Client: The target is a leucine-rich repeat protein from Leptospira: MKFRLTKWIRLQKITICLFILTCFICELQAEEVEQGTYTDLTKALQNPSKVRVLNLSGQELATLPKEIGQLQNLQELYLNGNQLKTLPSEIEFLKKLKILRLYQNEFSSAEKERIRKALPNCEVDFGDK

The starting binder is an antibody Fv: VH: QVQLQESGPGLVKPSETLSLTCTVSGFLDEHQLYHWVRQAPGKGLEWLGVISYAGDTKYNTPFTSRLTISVDTSKNQFSLKLSSVTAADTAVYYCARPDLSHRMHWGQGTLVTVSS VL: EIVLTQSPDFQSVTPKEKVTITCRASQSVNNFLHWYQQKPDQSPKLLIKHATTLQSGIPSRFSGSGSGTDFTLTINSLEAEDAATYYCQQSSSYPRTFGQGTKLEIK

Predicted complex (target, then binder):
């Protein structure tokens, strides 16, 4: 009897631990979203001060909205695989931007240079190597 | 929520110009690309081309001499003209637009038959 | 131009079985490969964007994998409603291209 009860208690603890781990994983995913990672520009613009990472890669963008400049706490911006020929001048307002990924777009050499000058403290990657 | 609707004649005579218009509910988003795709009866999907709000176009290679895509921003429309049509141009024609939430919005499609 | 070759062209499948459809690109498309479902007399419906991202409202039995040139659409435990034609499509370069399609029918 004591051995069977102890086995049942271990199984219940394992089940509870698995359930708690599953809930913790779900909360980590929710916290990641609440930590300012967005893939939807419209939602990002509803709470601009909360946006830390914005991934708009492969969004079929011809231009980037000037409202991007409202995201003053933005640290990472991914714009790979769009049809961008320019970025709005408001990109220079992104003083906290550390990473800007821009491969597979349509930037001219002159526009690439303008962007690098507008963001001198940002790692800007056009995918040229 | 965003709706696209194709319109135009369903029957076009050989050698004439096929002309279609896509009307976008609300407004043409100046940041998006607007596509035309067709599908011949019993066949696969064929990408025709794309236009930006600013009027920049790209066309599929076989259509570069016959296809014109245009945009009318005041009417929230973009249009397709395909000249010198033959029976091979009989297809359902779709307009399509992505959104910033990773979705693709398609019109319901319109059948265009090329026949005498 | 990037050619997308799907395999198989046609498959007759028993319900509840796993279905695998492949798409091979003639050159790398990175992860800019998308999967569409099309039922008769309907517009195409986007299932998976960027090789692996399941679209909202699409059942979790659908999944995508791959990068570069080799991609797979998987349907775990096929349902009768999954009878349709499936297309891969690339947005890595112009012209945009579709695979030739894979028609799934229920046995």
């Amino acid at each position: 009897m004591k051995f069977r009860l102890t086995k049942w208690i271990r199984l219940q603890k394992i089940t509870i631990c698995l359930f708690i781990l599953t809930c913790f994983i779900c909360e980590l995913q929710a916290e990641e979203v609440e930590q300012g990672t967005y893939t939807d520009l419209t939602k990002a613009l509803q709470n601009p001060s909360k946006v830390r990472v914005l991934n708009l890669s492969g969004q079929e963008l011809a231009t980037l909205p000037k409202e991007i400049g409202q995201l003053q706490n933005l640290q990472e911006l991914y714009l790979n695989g769009n049809q961008l020929k320019t970025l709005p001048s408001e990109i220079e307002f992104l003083k906290k931007l550390k990473i800007l990924r821009l491969y597979q777009n349509e930037f001219s050499s002159a526009e690439k240079e303008r962007i690098r000058k507008a963001l001198p403290n940002c790692e800007v990657d056009f995918g040229d190597k | 929520q965003v709706q696209l609707q194709e319109s135009g004649p369903g029957l076009v005579k050989p050698s004439e110009t096929l002309s279609l218009t896509c009307t976008v509910s609300g407004f043409l988003d100046e940041h998006q690309l607007y596509h035309w795709v067709r599908q011949a009866p019993g066949k696969g999907l064929e990408w025709l081309g794309v236009i930006s709000y600013a009027g920049d176009t790209k066309y599929n290679t076989p259509f570069t001499s016959r296809l014109t895509i245009s945009v009318d921003t005041s009417k929230n429309q973009f249009s397709l003209k395909l000249s010198s049509v033959t029976a091979a141009d009989t297809a359902v024609y779709y307009c399509a637009r992505p959104d910033l939430s990773h979705r693709m919005h398609w019109g319901q499609g319109t059948l265009v038959t090329v026949s005498s | 131009e990037i050619v997308l070759t799907q395999s198989p062209d046609f498959q007759s499948v028993t319900p509840k079985e796993k279905v695998t459809i492949t798409c091979r690109a003639s050159q790398s498309v990175n992860n800019f490969l998308h999967w569409y479902q099309q039922k008769p007399d309907q517009s195409p419906k986007l299932l998976i964007k960027h090789a692996t991202t399941l679209q909202s409202g699409i059942p979790s039995r659908f999944s995508g994998s791959g990068s570069g040139t080799d991609f797979t659409l998987t349907i775990n435990s096929l349902e009768a409603e999954d009878a349709a034609t499936y297309y891969c499509q690339q947005s890595s370069s112009y012209p945009r291209t579709f695979g030739q399609g894979t028609k799934l029918e229920i046995k």

Where do they meet?

Consultant: Mostly on target loops spanning Gly58 to Pro65, Asn80 to Lys85, and Gln104 to Glu106, plus Thr39 and Asp40. Target residues have no prefix, while H: and L: mark the binder's heavy and light chains, numbered sequentially rather than by an antibody scheme. All structures and binding changes here are computed, not measured.

Client: L:Ser91 in CDR-L3 only grazes Glu60. Should I expect L:Ser91→Ile to boost binding?

Consultant: Yes, a boost is predicted, and this becomes the running best. Isoleucine rests against Gly58, whose lack of a side chain probably leaves room for a larger nonpolar neighbour. Elsewhere, Gln59 gains a hydrogen bond from L:Lys49 and loses its packing with H:His102.

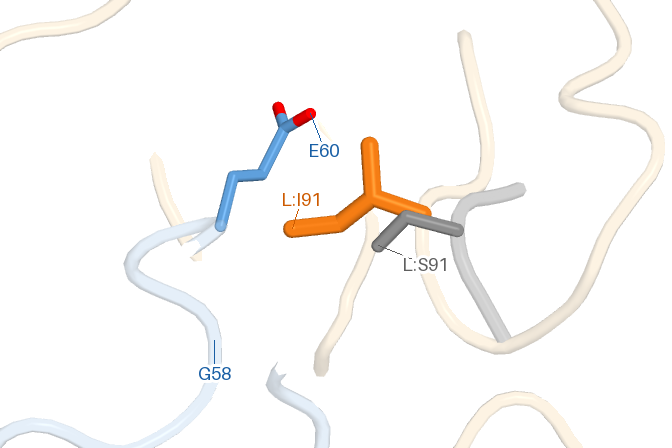
L:Ser91→Ile near Gly58 and Glu60, with the old side chain gray, the new one orange and target residues blue. These views use one predicted model apiece and draw its polar contacts as dashes; the discussion ignores those that don't recur across predictions.

Client: H:Leu33 lies against Glu60, Ala62 and Gln83, and L:Tyr94 both packs and hydrogen-bonds with Gln83. Does H:Leu33→Tyr/L:Tyr94→Gln tend to improve or spoil binding?

Consultant: It is predicted to spoil it badly, leaving no reliable pose. Tyrosine may crowd the leucine's space, or glutamine may fail to replace the ring, but the two effects cannot be separated.

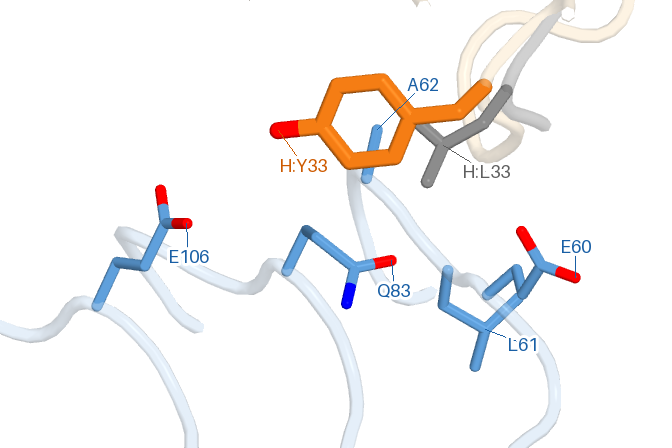
H:Leu33→Tyr, overlaid on the earlier pose beside Glu60, Ala62 and Gln83.

Client: H:Pro98 in CDR-H3 sits against Glu60. Does H:Pro98→Phe weaken or strengthen the association?

Consultant: It weakens the modelled association greatly. Phenylalanine still meets Glu60, but the binder shifts and the L:Lys49 bond to Gln59 disappears. These surroundings apparently cannot take the ring without disturbing the fit.

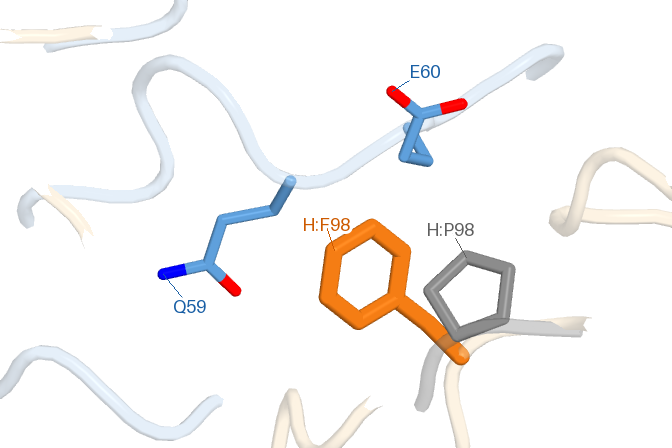
H:Pro98→Phe beside Gln59 and Glu60.

Client: H:His102 leans on Thr39 and hydrogen-bonds to its backbone and side chain. Is H:His102→Gly worth synthesizing for tighter binding?

Consultant: Probably not; predicted binding is about the same, so histidine stays. Glycine merely brushes Gln59, and the L:Lys49 bond to that residue goes. Both that bond and the Thr39 contacts therefore seem dispensable.

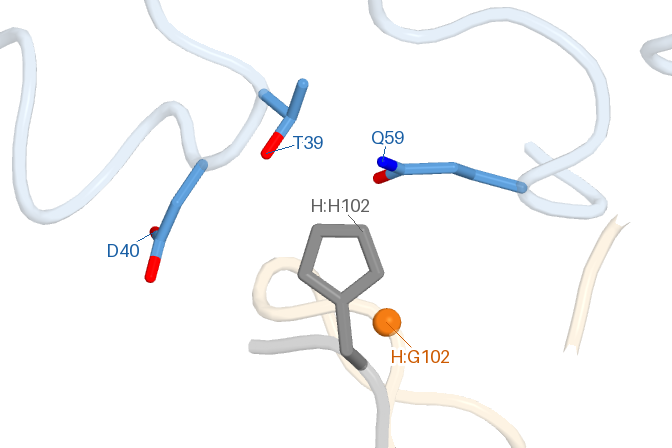
H:His102→Gly with Thr39, Asp40 and Gln59.

Client: Next door, H:Ser101 hydrogen-bonds to Asp40. Should I expect a boost from H:Ser101→Pro?

Consultant: No, expect a steep decline, with no dependable placement on the target. Proline has neither a hydroxyl nor a backbone NH to offer the carboxylate, and its rigid ring may also distort CDR-H3.

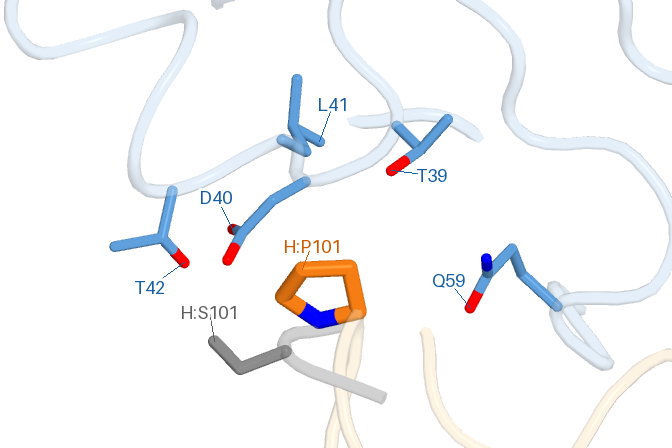
H:Ser101→Pro, overlaid on the earlier pose near Asp40 and Thr42.

Client: H:Asp56 in CDR-H2 forms a salt bridge with Lys85. Could you tell me whether H:Asp56→Asn improves or spoils binding?

Consultant: It spoils predicted binding severely, and the pose becomes uncertain. Asparagine is nearly the same shape but neutral, which suggests that Lys85 needs a negative partner.

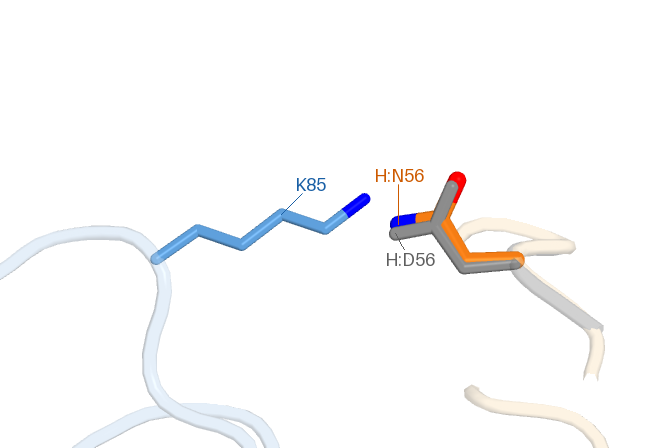
H:Asp56→Asn, overlaid on the earlier pose opposite Lys85.

Client: L:Phe32 in CDR-L1 covers Ser57, Gly58, Asn80, Gly81 and Gln104, while H:His102 holds Thr39. Does H:His102→Thr/L:Phe32→His weaken or strengthen the association?

Consultant: It weakens it sharply in the prediction, and no trustworthy complex emerges. A smaller, more polar ring may cover that glycine-rich patch poorly. The tolerance of glycine at H:102 points toward the light-chain mutation, but threonine could cause trouble of its own.

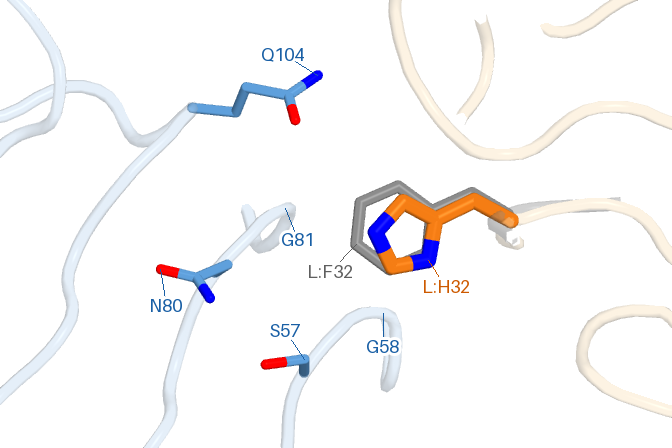
L:Phe32→His, overlaid on the earlier pose among Ser57, Gly58, Asn80, Gly81 and Gln104.

Client: Returning to the salt bridge with Lys85, is H:Asp56→Ser worth making?

Consultant: No, it is expected to bind far worse, without a settled pose. Serine and asparagine can both form hydrogen bonds, yet neither substitutes for aspartate, so the missing charge is the likeliest shared cause.

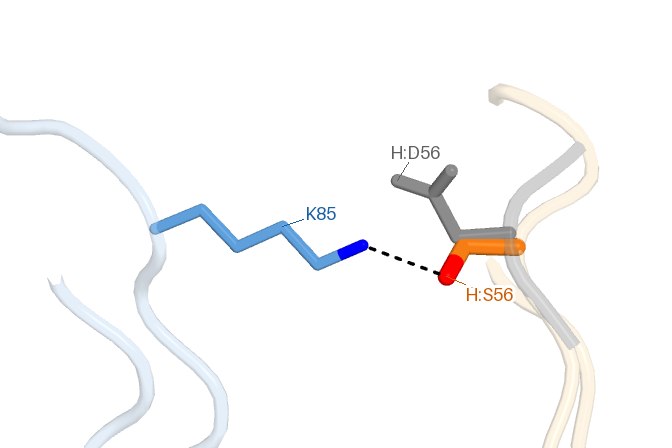
H:Asp56→Ser opposite Lys85.

Client: H:His31 in CDR-H1 makes a backbone-to-backbone hydrogen bond with Ala62, bonds to Thr63, and rests on Thr63 and Pro65. Should I expect H:His31→Trp to boost binding?

Consultant: No, expect a decline. Tryptophan keeps the Ala62 bond and the packing but gives up the hydrogen bonds to Thr63, which extra bulk probably cannot repay. Gln59 also trades its L:Lys49 bond for contact with H:His102.

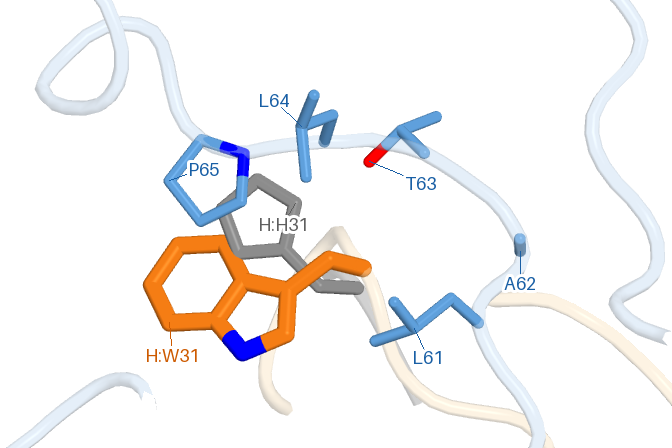
H:His31→Trp alongside Ala62, Thr63 and Pro65.

Client: H:Pro98 still lies against Glu60. Does H:Pro98→Arg tend to improve or spoil binding?

Consultant: It is computed to spoil it heavily, with no credible docking arrangement. Opposite charges look attractive, but Glu60 already has L:Arg96 and H:His35 as partners in the starting complex. Another long, positive side chain may be hard to accommodate.

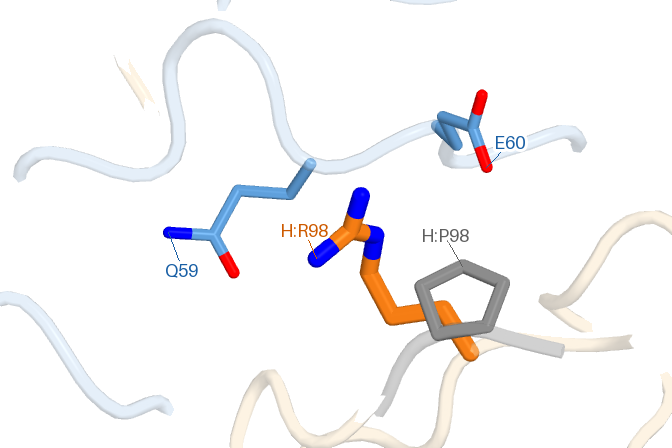
H:Pro98→Arg beside Gln59 and Glu60.

Client: H:Gln32 skims the stretch from Gln59 to Ala62, and L:Ser92 hydrogen-bonds to Gln104 through backbone and side chain. Does H:Gln32→Val/L:Ser92→Asn weaken or strengthen the association?

Consultant: It strengthens the predicted association, so both mutations join L:Ile91 in the running best. Valine lightly contacts Glu60 and Ala62, and asparagine preserves the Gln104 bonds. Meanwhile H:Leu33 leaves Ala62, L:Phe32 leaves Asn80, and L:Asn30 loses its bond to Gln104. These contacts do not explain the gain, and neither mutation can be credited alone.

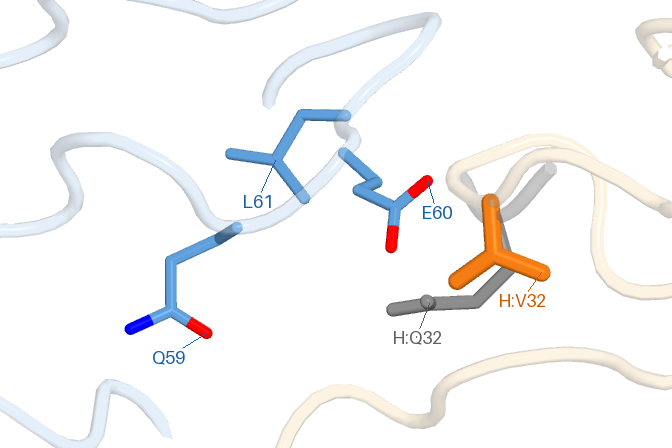
H:Gln32→Val near Gln59, Glu60 and Leu61.

Client: L:Tyr94 in CDR-L3 still packs against Gln83 and hydrogen-bonds to it. Is L:Tyr94→Leu worth synthesizing?

Consultant: No, it is predicted to bind much worse. Leucine retains the packing without the bond, and although L:Arg96 now bonds to Gln83, L:Asn92 lets go of Gln104. Tyrosine's ring and hydroxyl may help position the whole loop.

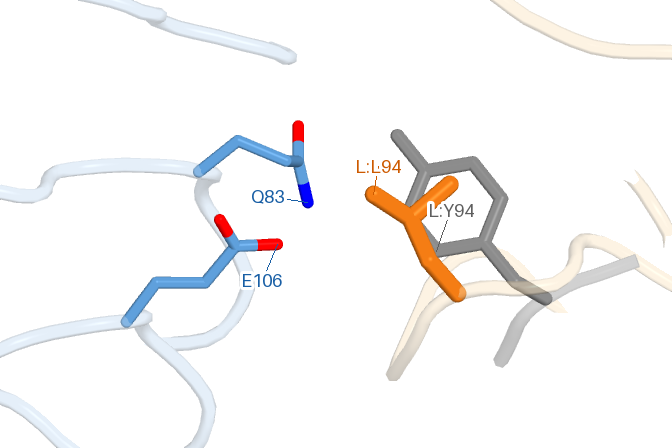
L:Tyr94→Leu with Gln83 and Glu106.

Client: In the running best, H:Pro98 has only faint contact with Gln59 and Glu60. Should I expect H:Pro98→Phe to boost binding here?

Consultant: Yes, a boost is now predicted, making this the running best. The ring presses against Glu60, H:Leu33 regains Ala62, and H:His102 moves its packing from Thr39 and Asp40 to Gln59, which loses its L:Lys49 bond. Only H:Gln32→Val/L:Ser92→Asn separates this from the earlier phenylalanine variant. Perhaps the smaller valine frees room near Glu60, though its role is not isolated.

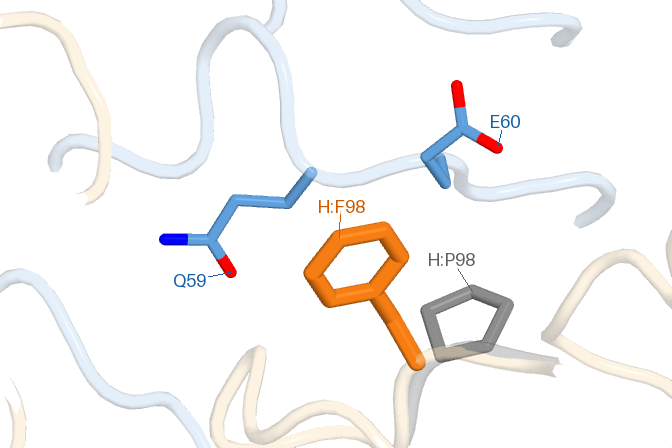
H:Pro98→Phe with Gln59 and Glu60.

Client: H:Leu100 loosely borders Asp40, Leu41, Thr42, Gln59, Leu61 and Pro65, and H:Ser101 now hydrogen-bonds to Asp40 and Thr42. Would H:Leu100→Ile/H:Ser101→Pro improve or spoil binding?

Consultant: It spoils modelled binding drastically, and the binder cannot be placed with confidence. Proline is the likelier cause, given its effect alone in an earlier variant, but isoleucine's contribution is unknown.

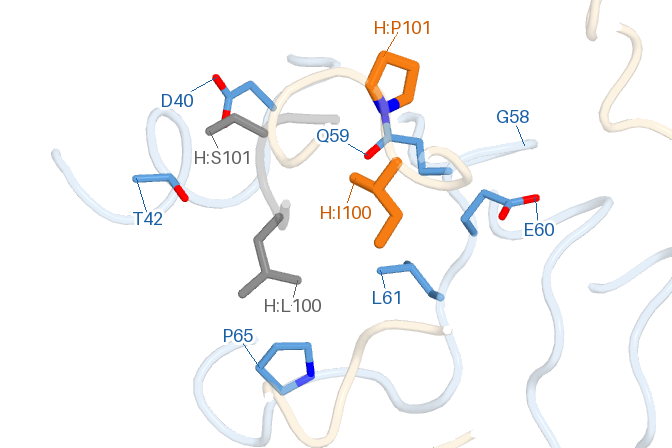
H:Leu100→Ile/H:Ser101→Pro, overlaid on the earlier pose near Asp40, Thr42, Gln59 and Leu61.

Client: L:Ser93 has no consistent contact with the target. Does L:Ser93→Gly weaken or strengthen the association?

Consultant: It is predicted to do neither, so serine stays. Glycine makes no lasting contact either, and the loop seems to tolerate losing this side chain.

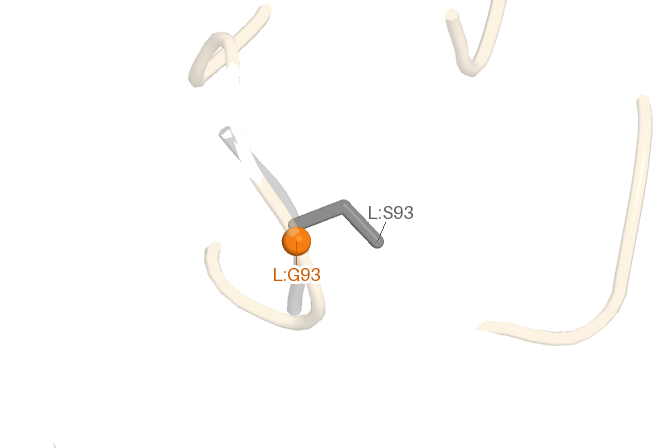
L:Ser93→Gly, with no target residue close enough to be drawn.

Client: Which design ranks best overall?

Consultant: The one carrying H:Gln32→Val/H:Pro98→Phe/L:Ser91→Ile/L:Ser92→Asn. Its predicted binding is far better than the start's, and its interface is modelled with confidence. Its sequence is: VH: QVQLQESGPGLVKPSETLSLTCTVSGFLDEHVLYHWVRQAPGKGLEWLGVISYAGDTKYNTPFTSRLTISVDTSKNQFSLKLSSVTAADTAVYYCARFDLSHRMHWGQGTLVTVSS VL: EIVLTQSPDFQSVTPKEKVTITCRASQSVNNFLHWYQQKPDQSPKLLIKHATTLQSGIPSRFSGSGSGTDFTLTINSLEAEDAATYYCQQINSYPRTFGQGTKLEIK

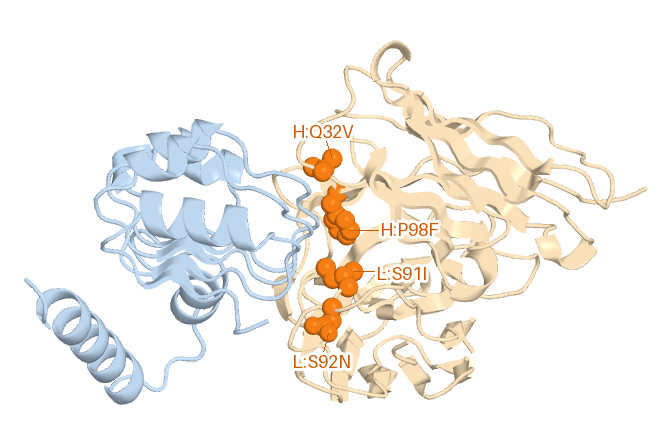
The whole final complex, with the target pale blue, the binder pale orange and side chains that differ from the start as orange spheres.

Client: What does this target want from a binder?

Consultant: The predictions favor a negative charge at H:56 facing Lys85, serine at H:101 for Asp40 and Thr42, histidine at H:31 to bond with Thr63, and tyrosine at L:94 against Gln83. Around Gly58 they favor nonpolar cover from L:Ile91 and probably L:Phe32. Phenylalanine at H:98 suits the surface at Glu60, but only in the variant that also has H:Val32 and L:Asn92, so a mutation's value can depend on its company. H:His35 and L:Arg96 also engage Glu60, and H:Lys58 pairs with Glu106, though no variant tests them.

The predictions argue against neutralizing H:56, and against proline at H:101, arginine at H:98, tryptophan at H:31 or leucine at L:94. H:Leu33→Tyr/L:Tyr94→Gln and H:His102→Thr/L:Phe32→His are disfavored as pairs. Glycine is tolerated at H:102 and L:93, with no expected gain.